A helical minibinder against an EndoU domain

The target is an EndoU domain-containing protein from an arthropod, and the binder is a helical miniprotein of 71 residues. All structures and outcomes here are model predictions rather than experimental results.

Target sequence: MKCLFNEDRQAFKEWLAKTWFTLYSRGFRTKSSSAFEHVFLGELKQNQVSGLHNWLFFNDQEKNNNLNYMGWMRYEDFGKGSLLKLHYTWKNVDKPVGTLFVGTSPELELSLYSICYLARPGEKCNFKLNGKPLFIQSYTFTGPKSQKLIGSIYPGV

Starting design: DMLKKVYKLMRFLYRIAKEEGLVDEEIEREYEEYEREYEEVKKMDEDEQLQELIKLAFFFAKLLRLILRSQ

Here is the predicted structure of the unmutated complex.
């Protein structure tokens, strides 16, 4: 009989890999990408910026002159970080409204997204931080064997 | 059941961290407190349950940081 502890560890690793790192086409009819690449790094398709919800990558791209920050529309400080709704261009493609958590670690962002995906897959995951309301919205992708995968996930106010 | 799914993930992360020798007394007390709270959280409505589970995101982040920094 297999050790239950080893099976639990393997199950977690498989869930994490499936949820965040499985490669699949996102309707581009080209090479596939993972949920992690979409959300934390961003993608380009004809005339549109998709994903790009991580402030550390945002900063890196701005520093390297790939991204031009054009101002913010909404700012909400929830103590251990903030949520920013903003306008920018990335690689000369306009993003009229994007959203980012700012000042949050990648581990916290991944954790918030993962919990909201588990609790409210495909729906608005409404909650409060430091008394302030916000949501995380996910969109699911249904795989070949009816697997549910993250298509996109992002914060909002 | 969202509550069961999130707690299952918490237990997985904690076990990994503990087996790698990364859990101190404070983290262990925090884990035990969440486990003790499970039955009370189970009685809450779904919106209240979600709000309680968001607290776990901060604990998850702590555990992930420990595991990922482990070389």
């Amino acid at each position: 009989m297999k050790c239950l502890f080893n099976e639990d560890r393997q199950a977690f690793k498989e869930w994490l890999a499936k949820t965040w790192f499985t490669l699949y086409s996102r309707g581009f009819r080209t090479k596939s990408s993972s949920a992690f690449e979409h959300v934390f790094l961003g993608e380009l398709k004809q005339n549109q910026v998709s994903g790009l919800h991580n402030w550390l990558f945002f900063n890196d791209q701005e520093k390297n002159n790939n991204l031009n920050y054009m101002g913010w529309m909404r700012y909400e400080d929830f103590g251990k970080g903030s949520l920013l709704k903003l306008h920018y261009t990335w690689k000369n493609v306009d993003k009229p409204v994007g959203t980012l958590f700012v000042g949050t670690s990648p581990e916290l962002e991944l954790s918030l997204y993962s919990i909201c995906y588990l609790a409210r897959p495909g729906e608005k995951c409404n909650f409060k931080l430091n008394g302030k309301p916000l949501f995380i919205q996910s969109y699911t992708f249904t795989g070949p064997k009816s697997q549910k995968l993250i298509g996109s996930i992002y914060p909002g106010v | 059941d969202m509550l069961k799914k999130v707690y299952k993930l918490m237990r997985f992360l904690y076990r990994i961290a503990k087996e790698e020798g990364l859990v101190d007394e404070e983290i262990e007390r925090e884990y035990e407190e969440y486990e003790r709270e499970y039955e009370e959280v189970k009685k809450m409505d779904e919106d209240e349950q979600l709000q309680e589970l968001i607290k776990l995101a901060f604990f998850f982040a702590k555990l992930l940081r420990l595991i990922l920094r482990s070389q």

The starting design rests on the target through its first and third helices. The first lays nonpolar side chains against the target's Phe12, Trp15, Ile115 and Leu118, and its Arg15 forms a salt bridge with the target's Asp8. The third follows the target helix from Glu107 onward and reaches Arg120 and the strand from Cys125 to Leu129. Each design below alters the incumbent, the best design so far, and is compared with it. Substitutions are always in the binder.

Asparagine in place of Phe60 is predicted to weaken binding greatly. The phenylalanine, in the third helix, lies against the target's Ser111 and Ile115, while the new design has no reliable pose. A small polar amide is probably a poor cover for the nonpolar Ile115.

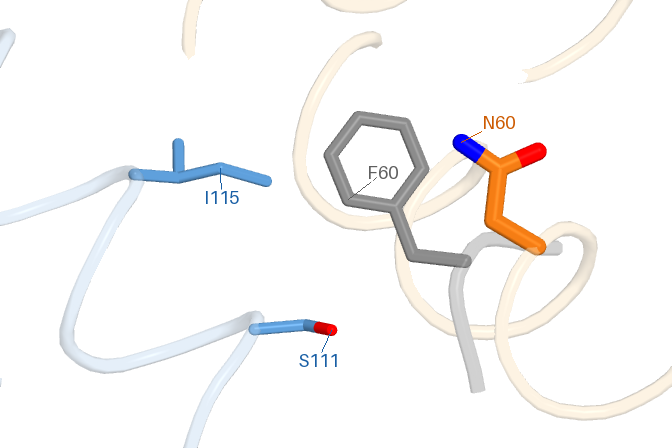
Asparagine in place of Phe60 near the target's Ser111 and Ile115, with the old side chain gray, the new one orange and target residues blue. The close-ups each come from a single predicted structure, whose polar contacts are dashed; a bond that most other predictions lack is treated as absent in the text.

Isoleucine in place of Phe60 ranks worse, though by less than asparagine. Again the model cannot place the binder with confidence. Nonpolar character seems to help here, but the ring's size or shape may matter too.

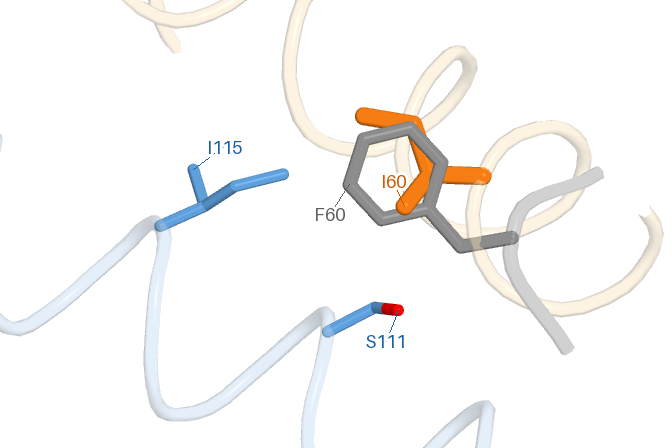
Isoleucine in place of Phe60, with the target's Ser111 and Ile115.

Serine in place of Arg15, together with phenylalanine in place of Leu50, is predicted to be highly damaging, and no dependable pose emerges. Serine cannot make the salt bridge to the target's Asp8, and a ring may crowd the spot where leucine meets the target's Arg120 and Cys125. Either could be responsible.

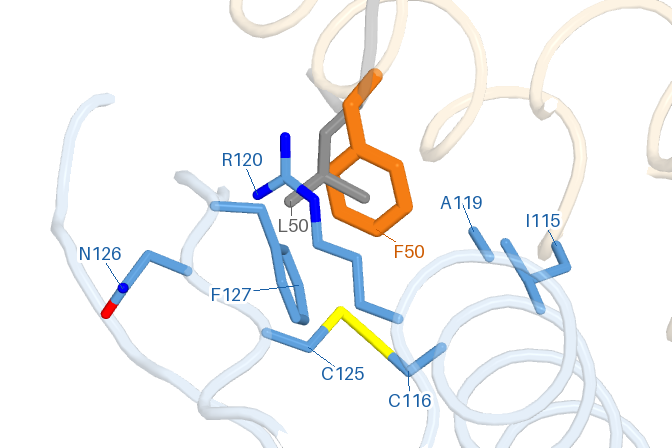
Phenylalanine in place of Leu50, with target residues including Arg120 and Cys125.

A design with leucine in place of Met2, tyrosine in place of Gln51 and methionine in place of Ile54 ranks far worse, with its placement uncertain. In the incumbent, Met2 touches the target's Ala119 and Arg120, Gln51 hydrogen-bonds to the backbone of the target's Lys128, and Ile54 sits against the target's Leu112 and Phe127. With all three changed, the cause cannot be singled out.

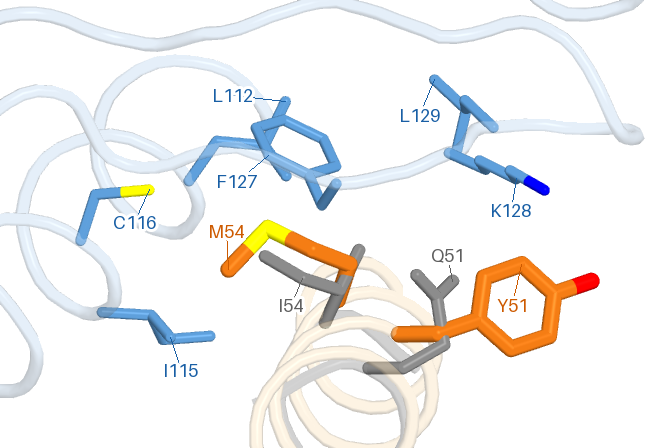
Methionine in place of Ile54 and tyrosine in place of Gln51, near the target's Leu112, Phe127 and Lys128.

Phenylalanine in place of Leu64 is predicted to strengthen binding greatly. Leucine, late in the third helix, reaches only the target's Glu107, whereas the ring also meets Phe12, Trp15, Leu110 and Ser111. It appears to fill a largely nonpolar hollow between two target helices. The binder's Ile67 also gains contact with the target's Phe12 and a backbone hydrogen bond to Arg9, although the binder's Glu46 loses its bond to Arg120. This design becomes the incumbent.

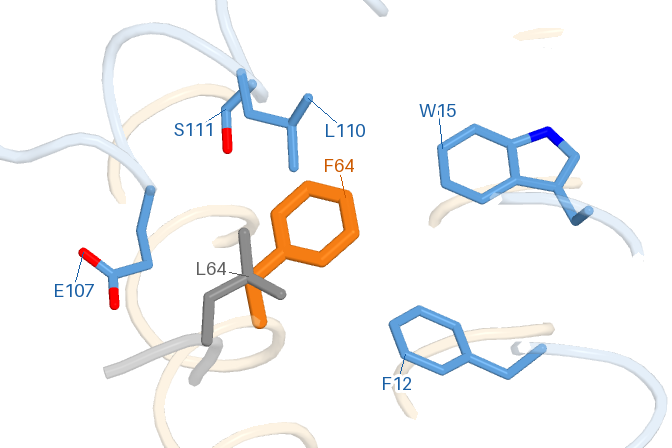
Phenylalanine in place of Leu64, with the target's Phe12, Trp15, Glu107, Leu110 and Ser111.

With phenylalanine in place of Leu13, the design is predicted to bind much more weakly. This first-helix side chain keeps its contact with the target's Phe12 and adds Trp15, while the binder's Lys5 leaves the target's Leu118. These modest changes hardly explain the drop, though the ring may fit badly among its present neighbours.

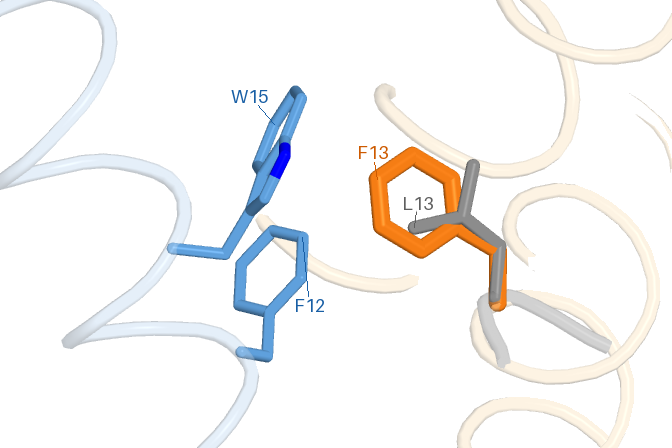
Phenylalanine in place of Leu13, with the target's Phe12 and Trp15.

Combining tyrosine in place of Glu19, glutamine in place of Glu20 and leucine in place of Phe64 is predicted to be strongly deleterious. Tyrosine removes a negative charge near the target's Asp8 and touches Leu4 and Phe5, but glutamine gives up a salt bridge with the target's Arg9. Leucine no longer reaches the target's Trp15, Leu110 or Ser111. Undoing the earlier gain at position 64 is a likely cause, though the other substitutions may contribute.

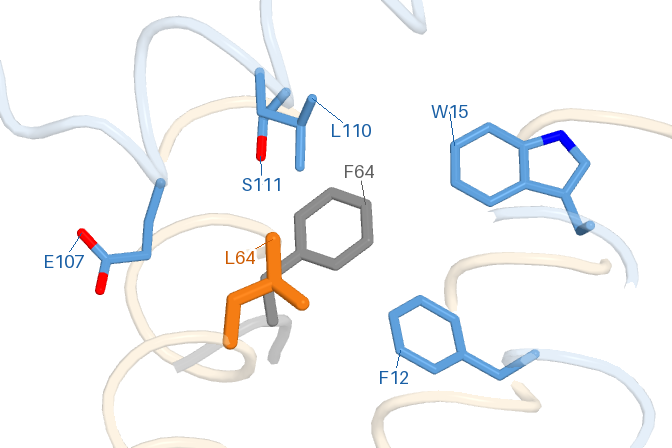
Leucine in place of Phe64, with the target's Phe12, Trp15, Glu107, Leu110 and Ser111.

Valine in place of Ile16, isoleucine in place of Leu50 and isoleucine in place of Phe60 together rank far worse. Valine retains the target's Asp8 and Phe12, Ile50 keeps the target's Arg120 but loses Cys125, and Ile60 touches the target's Ser111 and Ile115. Positions 50 and 60 are plausible culprits, the latter because isoleucine there already ranks worse alone.

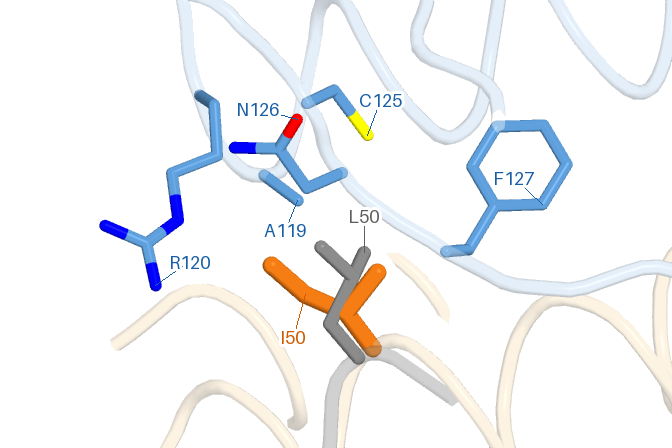
Isoleucine in place of Leu50, with target residues including Arg120 and Cys125.

Tyrosine in place of Arg69 is predicted to be neutral. Arginine, near the end of the third helix, has no lasting contact with the target, while tyrosine leans on and hydrogen-bonds to its Glu107. An added bond at the rim may do little more than replace one to water. The incumbent stays.

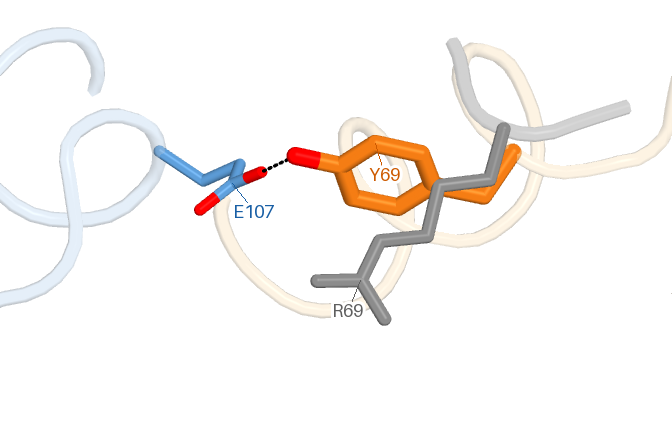
Tyrosine in place of Arg69, with the target's Glu107.

Pairing phenylalanine in place of Leu13 with valine in place of Ile16 is predicted to be beneficial. Phe13 again meets the target's Phe12 and Trp15, and valine keeps isoleucine's partners. The binder's Phe64 trades the target's Ser111 for Leu16. Since Phe13 alone ranks far worse, valine makes the difference in this setting. It sits about a helical turn away, and its smaller size may leave room for the ring. Both substitutions enter the incumbent.

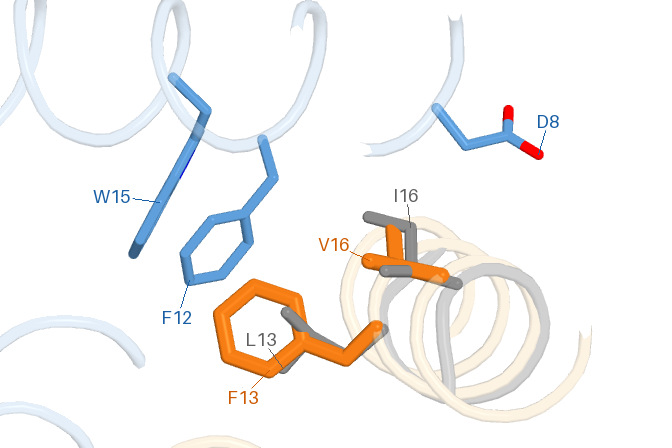
Valine in place of Ile16 and phenylalanine in place of Leu13, with the target's Asp8, Phe12 and Trp15.

Tyrosine in place of Glu19 plus alanine in place of Phe58 is predicted to weaken binding sharply. Tyrosine lies against the target's Asp8, where glutamate brought a like charge. Alanine only grazes the target's Lys80 and Leu108 and loses Leu129, all of which the phenylalanine covered. The lost packing need not be the cause, since Tyr19 also appears in an earlier poorly ranked design.

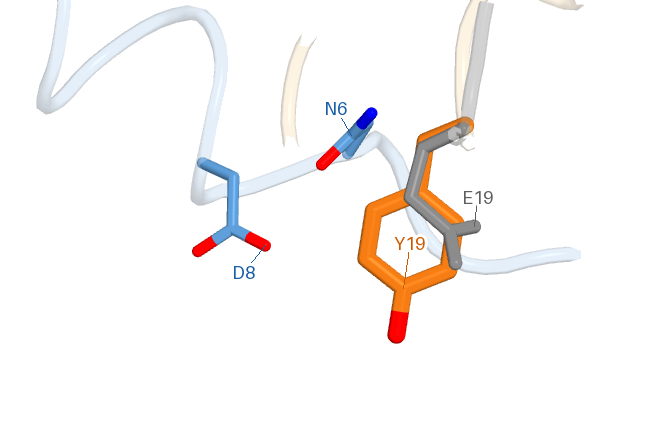
Tyrosine in place of Glu19, with the target's Asn6 and Asp8.

The design carrying lysine in place of Leu53 and leucine in place of Arg65 ranks far worse and finds no trustworthy pose. Leu53 only brushes the target's Ile115, and Arg65 rests against its Glu107. Putting a charge at a possibly sheltered position could be costly, as could removing a positive charge beside a glutamate.

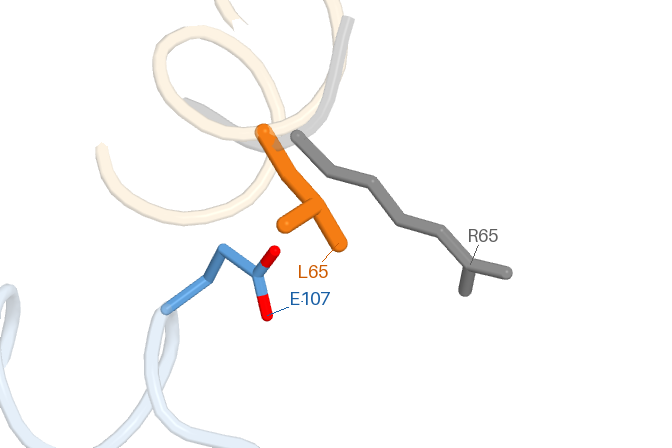
Leucine in place of Arg65, laid onto the earlier design's pose, with the target's Glu107.

Phenylalanine in place of Leu53 is predicted to be very damaging. Like leucine, it scarcely meets the target's Ile115, but the binder's Val6 now loses both Ile115 and Leu118 of the target. Leu53 may therefore help position the binder's helices against each other, a role that a bulkier or charged residue would fill poorly.

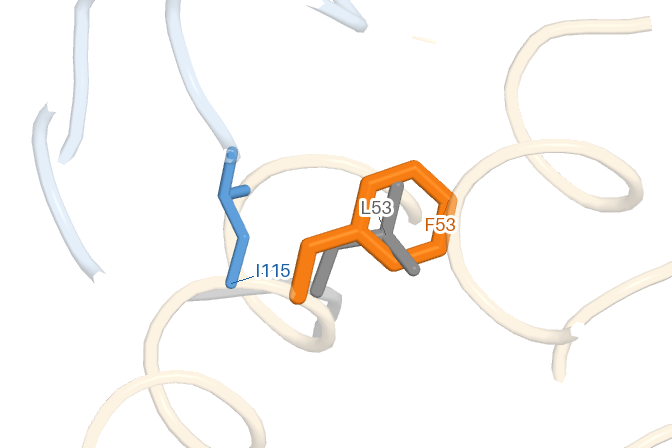
Phenylalanine in place of Leu53, with the target's Ile115.

Alanine in place of Asp47 with valine in place of Ile54 gives a design predicted to bind far more weakly. Alanine forfeits the salt bridge to the target's Arg120, and the shorter valine keeps the target's Phe127 but not Leu112. The binder's Val6 also slips off the target's Leu118. The electrostatic and packing losses cannot be separated.

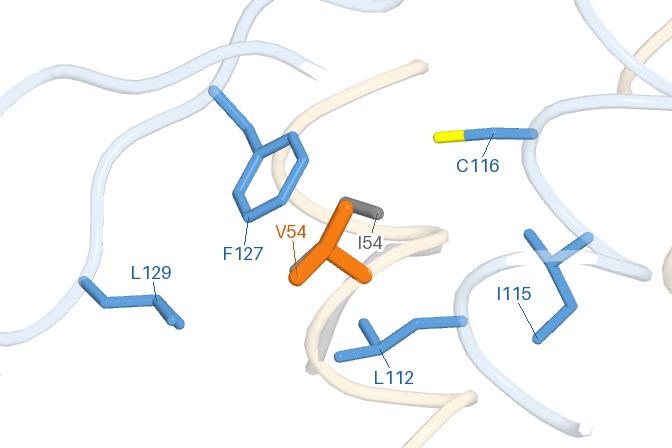
Valine in place of Ile54, with target residues including Leu112 and Phe127.

Tryptophan in place of Phe12, leucine in place of Phe13 and leucine in place of Ile67 are together predicted to be tolerated, ranking about level. The tryptophan adds the target's Asp8 to contacts with Ala11, Phe12 and Trp15. However, the binder's Leu13 and Phe64 both lose the target's Trp15, and Leu67 makes no steady contact. Gains and losses may cancel, and the incumbent is retained.

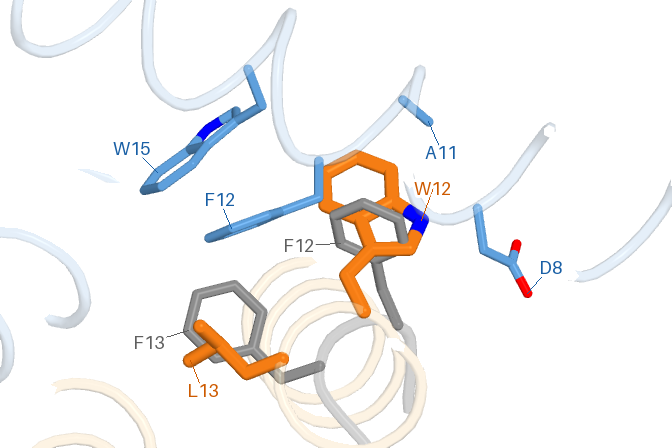
Tryptophan in place of Phe12 and leucine in place of Phe13, with the target's Asp8, Ala11, Phe12 and Trp15.

Methionine in place of Phe12, lysine in place of Glu52 and proline in place of Phe58 are jointly predicted to be advantageous. Flexible methionine preserves the contacts with the target's Ala11, Phe12 and Trp15, and position 52 has no steady target contact before or after. Proline, normally awkward in a helix, only skims the target's Leu108, so a ring at position 58 is dispensable here. The contacts do not explain the gain, and no single substitution can claim it. All three pass into the incumbent.

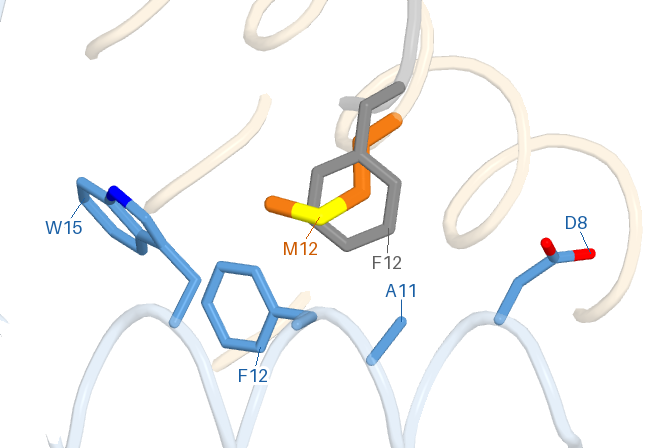
Methionine in place of Phe12, with the target's Asp8, Ala11, Phe12 and Trp15.

Phenylalanine in place of Val6, glutamate in place of Gln51 and histidine in place of Arg65 rank far worse as a group, leaving the pose unresolved. A ring may be too large where valine meets the target's Ile115 and Leu118. Glutamate lacks the amide hydrogens that glutamine could offer the backbone of the target's Lys128, and histidine is shorter and usually uncharged beside the target's Glu107. Any of these might contribute.

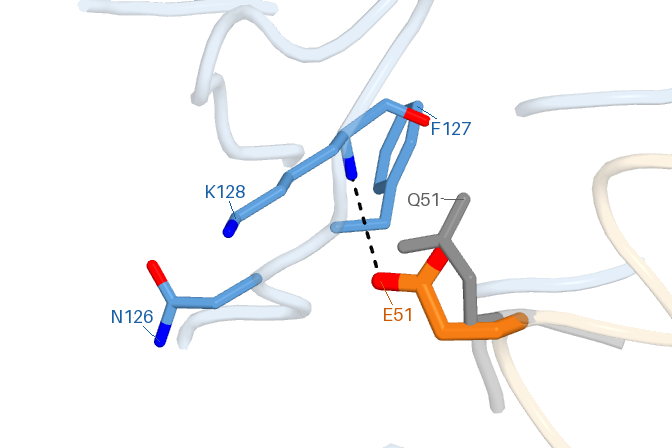
Glutamate in place of Gln51, with the target's Asn126, Phe127 and Lys128.

The best design overall carries Met12, Phe13, Val16, Lys52, Pro58 and Phe64. It ranks far better than the start, and its interface is predicted with confidence.

Final design: DMLKKVYKLMRMFYRVAKEEGLVDEEIEREYEEYEREYEEVKKMDEDEQLQKLIKLAPFFAKLFRLILRSQ

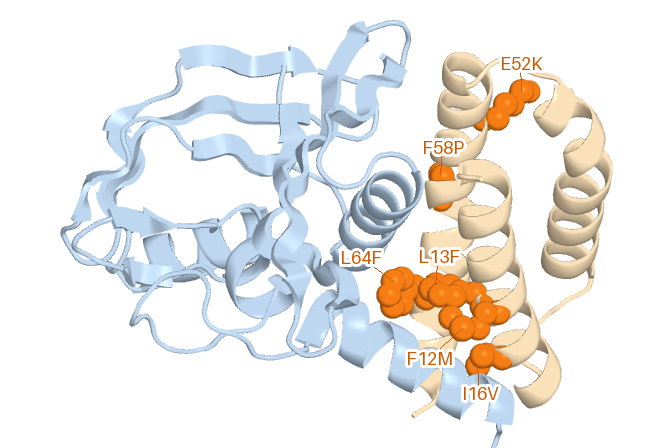
The final complex, with the target pale blue, the binder pale orange and side chains that differ from the start as orange spheres.

The predictions favor a binder that covers the target's nonpolar surface around Phe12, Trp15 and Ile115. The clearest preferences are phenylalanine at binder position 64, bridging two target helices, phenylalanine at 60 and leucine at 53. Phenylalanine at 13 is favored when paired with valine at 16, while position 12 accommodates several large nonpolar side chains.

Evidence from combined substitutions, which is less certain, favors keeping the binder's Val6, Leu50 and Ile54 for packing. It also favors the binder's polar Arg15, Glu20, Asp47, Gln51 and Arg65, facing the target's Asp8, Arg9, Arg120, Lys128 backbone and Glu107 respectively. The predictions argue against a smaller or polar residue at 60, extra bulk at 53 and phenylalanine at 13 beside isoleucine at 16, and more tentatively against tyrosine at 19.